How do you grip a surface where oily side chains lie side by side with charged ones? That is the problem posed by this site on a DUF4265 domain-containing protein from Hymenobacter. A binder must cover exposed aromatic and aliphatic groups while accommodating the glutamates, aspartates and arginines around them.

The target sequence: MNLFSDCSKEGIHTISLVYLEEIDQEYRIETVDAEYVEDGYRLISIPFFAKHLALGDVISVETEDGIHYFEDIIAKSGHSVIRLVFWNRDIIESTIQLMQDYGSRAFRYQESELVAFDIAPSVQYKTIKAFLDDGARSRSWDYEEACLGWK

The starting design, a 90-residue helical minibinder: MSKLEELKAQAEDIFDELRAPDDFELDSLYILKGQVEDLLKEAQEEYKKAKERGESEEIIKEYEDLIILLKFMLNYIERKIKEKEEELAQ

All structures and changes in binding described here are computed, not measured. Each candidate carries one mutation and is compared with the parent, the best design so far.

The binder's Lys71, in helix 3, forms a salt bridge with the target's Glu21 and lies against Ile23, close to the positive Arg28. Is K71E predicted to weaken or strengthen the association? It weakens it greatly, and the candidate cannot be placed reliably on the target. Reversing the charge probably turns the attraction to Glu21 into repulsion, which Arg28 does not offset.

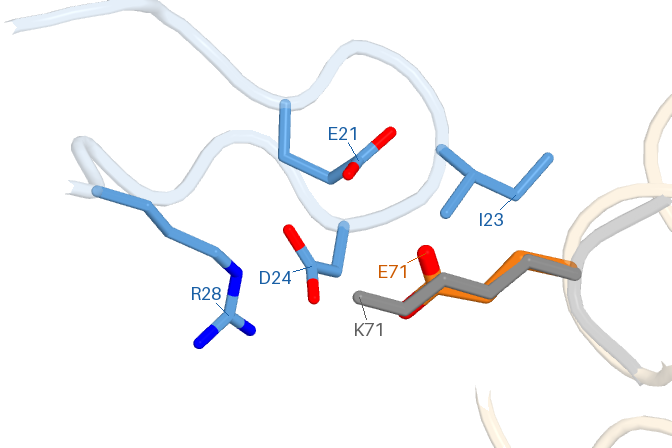
K71E laid onto the parent's pose, with the old side chain gray, the new one orange, and the target's Glu21, Ile23, Asp24 and Arg28 blue. These views use one predicted model apiece and draw its polar contacts as dashes; the discussion ignores those that don't recur across predictions.

Next door, the binder's Phe72 rests on the target's Val85, Trp87 and Asp142. After F72G, does the modelled binder hold on more or less avidly? Far less avidly, it seems, with no trustworthy bound arrangement emerging. Glycine leaves nothing to cover this largely hydrophobic patch, and it may also loosen the helix.

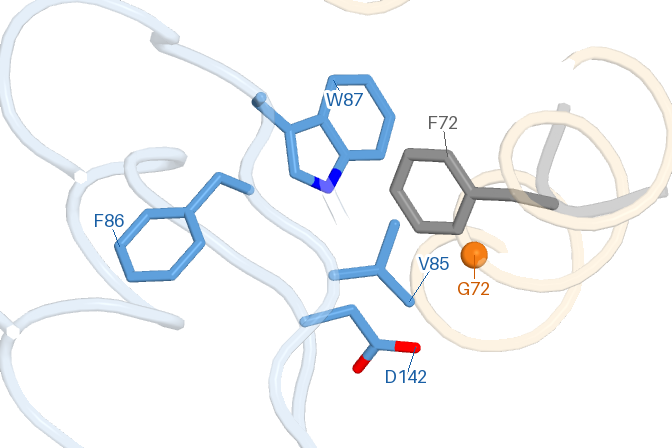
F72G near the target's Val85, Phe86, Trp87 and Asp142.

Asp65, also in the binder's helix 3, hydrogen-bonds to the target's Gln110 and the backbone of Glu111, and touches Ser112. Where does D65N stand relative to the parent in predicted binding? Ahead, so this candidate becomes the parent. Asn65 bonds to both the side chain and backbone of Gln110 and still touches Ser112, although the binder's Lys61 loses its backbone bond to Gln110. A neutral amide can donate as well as accept hydrogen bonds, and likely suits this acidic loop better than another negative charge.

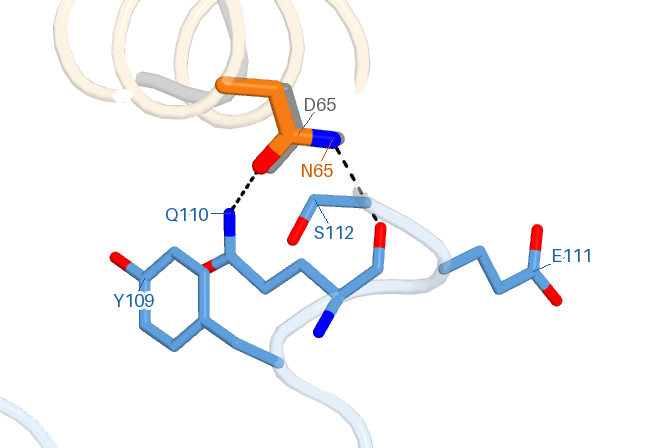
D65N beside the target's Tyr109, Gln110, Glu111 and Ser112.

In helix 1, the binder's Glu12 makes a salt bridge with the target's Arg89. E12W: keep or toss? Toss; predicted binding worsens sharply. The tryptophan lies against Arg89 and Glu113, while the binder's Phe15 loses touch with Arg89 and its Lys61 with Gln110. A bulky ring appears to be a poor substitute for the charge pair.

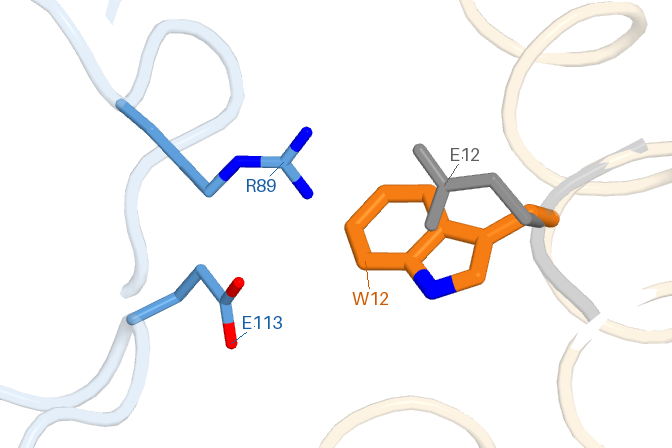
E12W with the target's Arg89 and Glu113.

The binder's Lys61, in helix 3, leans on the target's Gln110. How would K61P change the computed engagement? It leaves it about the same, so the parent stays. Pro61 makes a backbone hydrogen bond to Gln110. Proline often disrupts helices, but this spot seems to tolerate it and to depend little on the lysine.

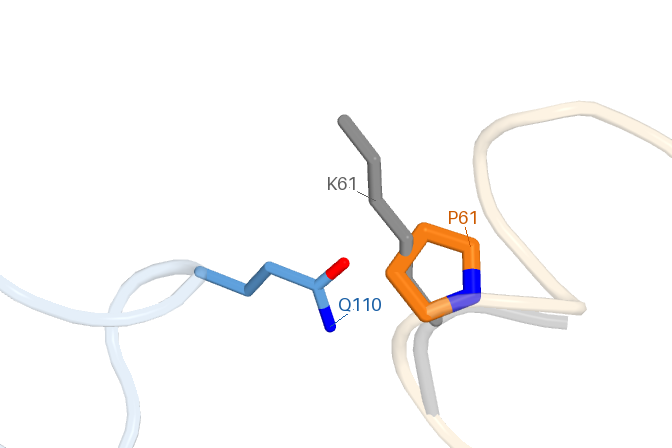
K61P next to the target's Gln110.

Return to the binder's Phe72, over the target's Val85, Trp87 and Asp142. Does F72L make the modelled binder stick better? No, it makes binding much worse. Leucine reaches only Val85; elsewhere, the binder's Arg19 leaves Trp87 and its Asn65 loses a hydrogen bond to Gln110. Taken with the glycine result, this suggests that the position needs the size and flat shape of a ring, beyond simple hydrophobicity.

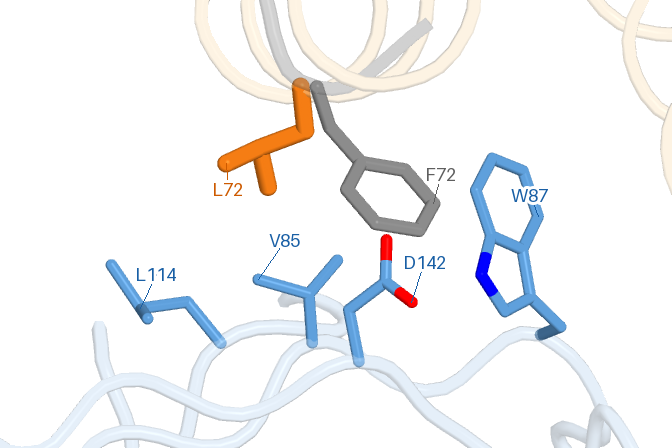
F72L among the target's Val85, Trp87, Leu114 and Asp142.

Leu69, in the binder's helix 3, only grazes the target's Arg89 and Glu113. Should we expect L69D to weaken or strengthen the association? It is predicted to weaken it. Asp69 hydrogen-bonds to the backbone of Glu113 but brings a negative charge near that residue's own. Contacts shift elsewhere too, with the binder's Ile68 leaving Leu114. Repulsion and the cost of stripping water from a carboxylate may outweigh the new bond.

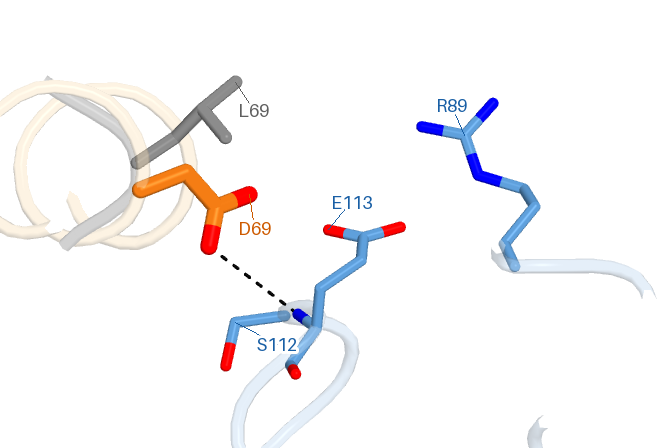
L69D near the target's Arg89, Ser112 and Glu113.

In the same helix, the binder's Glu64 hydrogen-bonds to the target's Gln110. After E64W, is the binder expected to bind more or less avidly? Much less avidly, it seems. Trp64 bonds to Tyr109 instead, while the binder's Ile68 comes away from Tyr109 and its Asn65 from Ser112. The large ring may unseat these neighbors, and new polar contacts with the target's Arg139 and Asp24 do not compensate.

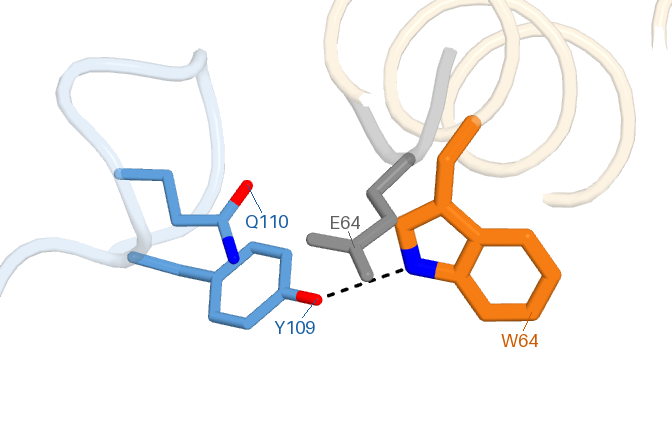
E64W beside the target's Tyr109 and Gln110.

The binder's Phe15, in helix 1, nestles against the target's Trp87 and Arg89. Where does F15M fall in predicted binding? Ahead of the parent, and it is carried forward alongside D65N. Methionine keeps the same partners, while the binder's Arg19 gains contact with Asn88 and the backbones of its Ala20 and Asp22 bond to Arg139. The flexible side chain may let this region settle more comfortably. The binder also gives up the contacts of Glu64 with Gln110, Ile68 with Leu114 and Phe72 with Trp87, so none of these looks indispensable by itself.

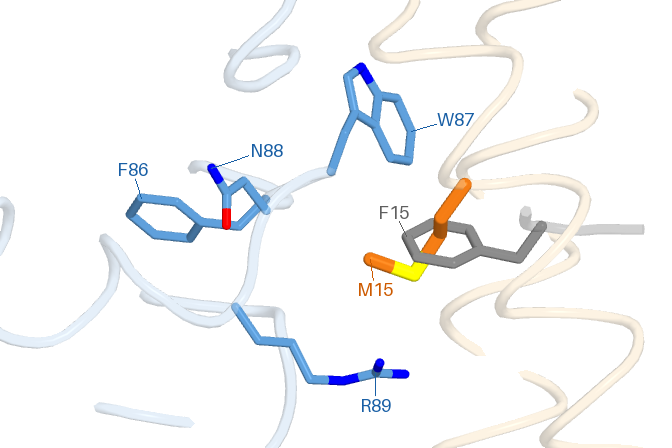
F15M with the target's Phe86, Trp87, Asn88 and Arg89.

Consider again the binder's Glu12, paired with the target's Arg89. E12D: keep or toss? Either would do, as predicted binding hardly moves, and the parent keeps its glutamate. The shorter aspartate still forms the salt bridge. Set beside the tryptophan result, this suggests that a modestly sized acid matters more than its exact reach.

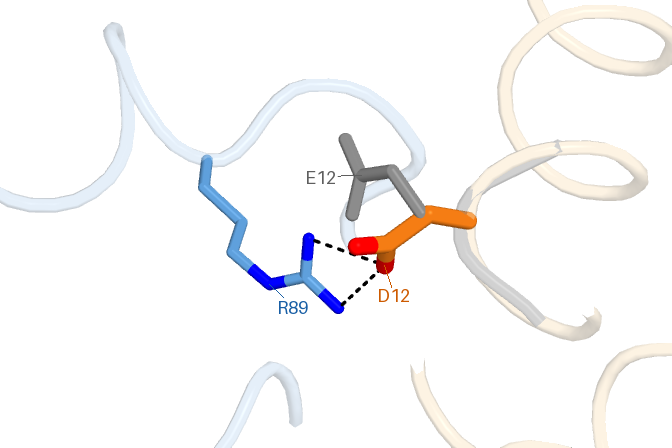
E12D and the target's Arg89.

Asn75, in the binder's helix 3, touches the target's Ile23. How would N75K change the modelled engagement? It leaves it essentially unchanged and is not adopted. Lysine retains the Ile23 contact and adds a salt bridge with Glu22. Perhaps water competes too well for these charges for the pair to be worth much.

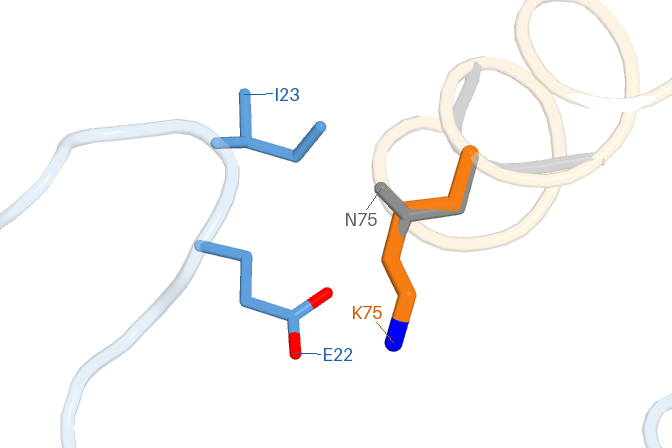
N75K beside the target's Glu22 and Ile23.

The binder's Ile68, in helix 3, sits against the target's Phe49 and Tyr109. Is I68V predicted to make the binder stick better? No, binding stays roughly where it was, and isoleucine remains. Valine reaches both aromatic rings, and the binder's Glu64 regains its bond to Gln110. The missing carbon apparently contributes little.

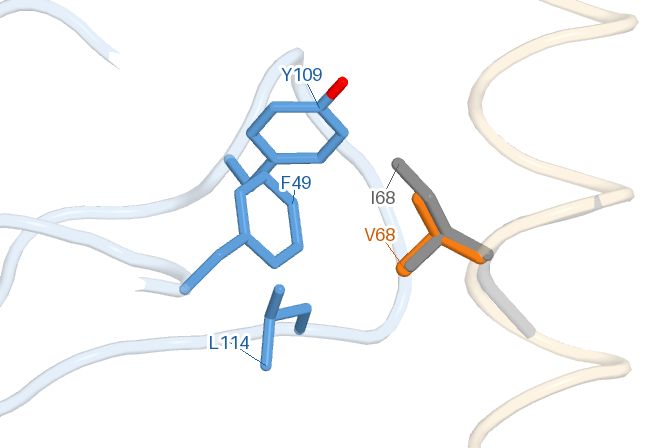
I68V with the target's Phe49, Tyr109 and Leu114.

The binder's Arg19, in helix 1, hydrogen-bonds to the backbone of the target's Trp87 and lies along Trp87 and Asn88. Does R19G weaken or strengthen the computed association? It does neither, so the parent stands. Glycine merely brushes Trp87, Ser138 and Arg139. Elsewhere the binder's Glu17 backbone bonds to Arg139, its Phe72 meets Phe49, and its Lys61 loses a salt bridge with Glu111. The contacts do not clearly explain why removing so much side chain costs so little.

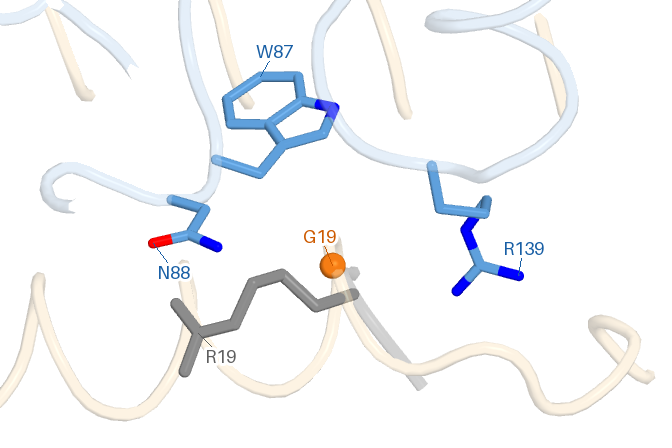
R19G near the target's Trp87, Asn88 and Arg139.

In the current parent, the binder's Leu69 rests against the target's Glu113. After L69R, is predicted binding more or less avid? Less avid, it seems. Arginine forms a salt bridge with Glu113 but approaches the positive Arg89, and the binder loses the contacts of Met15 with Arg89, Leu18 with Arg139 and Lys61 with Glu111. With opposite target charges flanking this spot, either sign meets a like charge, which could explain why leucine outperforms both aspartate and arginine.

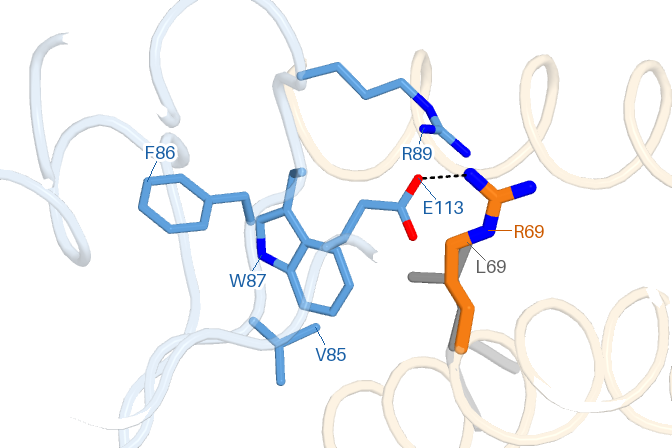
L69R with the target's Trp87, Arg89 and Glu113.

The binder's Ile68 lies, as before, on the target's Phe49 and Tyr109. Where does I68L stand against the parent in predicted binding? Level with it, so the mutation is left behind. Leucine touches the same rings, though the binder's Asn65 drops a hydrogen bond to Gln110. As with valine, the exact shape of the aliphatic group seems to matter little.

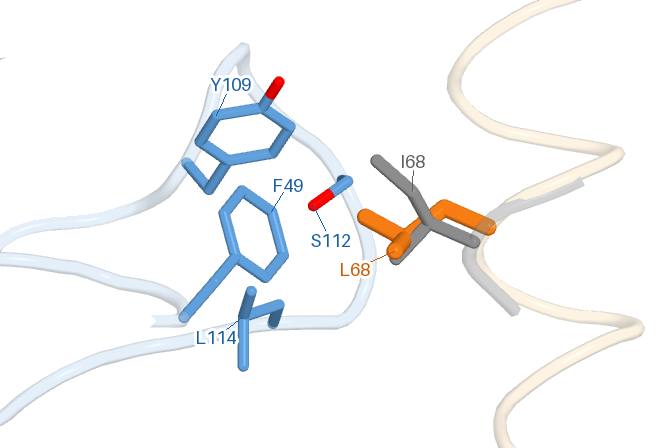
I68L among the target's Phe49, Tyr109, Ser112 and Leu114.

The best design overall combines D65N and F15M. It is predicted to bind better than the starting design, and its interface is modelled with confidence.

Its sequence: MSKLEELKAQAEDIMDELRAPDDFELDSLYILKGQVEDLLKEAQEEYKKAKERGESEEIIKEYENLIILLKFMLNYIERKIKEKEEELAQ

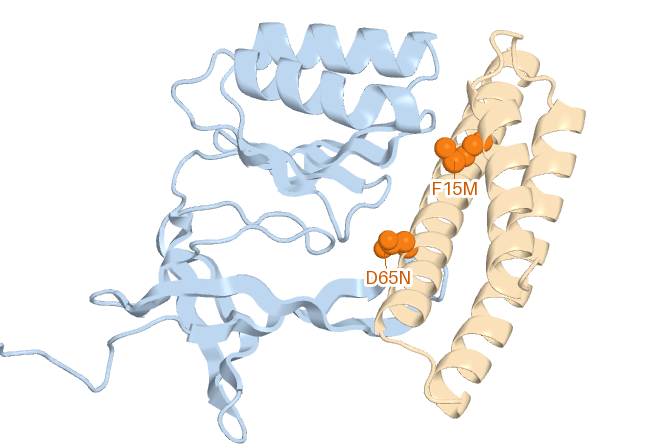
The final complex, with the target pale blue, the binder pale orange, and the side chains that differ from the start as orange spheres.

So what does this target want? The predictions favor a binder whose helix 3 presents an aromatic ring at position 72, over the target's Val85 and Leu114, and a lysine at 71, facing Glu21 and Asp24. They favor a neutral amide at 65 for the Gln110 loop, an aliphatic group at 68 against Phe49 and Tyr109, and uncharged leucine at 69. In helix 1, they favor an acid at 12 for Arg89 and methionine over phenylalanine at 15, against Trp87. The binder's Leu18, Tyr76 and Arg79 also meet the target, but their contributions are untested, while positions 19, 61 and 75 tolerate the substitutions tried.

The predictions argue against shrinking the binder's Phe72, reversing the charge at 71, placing either charge at 69, or putting tryptophan at 12 or 64. They also suggest judging a new salt bridge or hydrogen bond by its surroundings, since gaining one does not assure better modelled binding.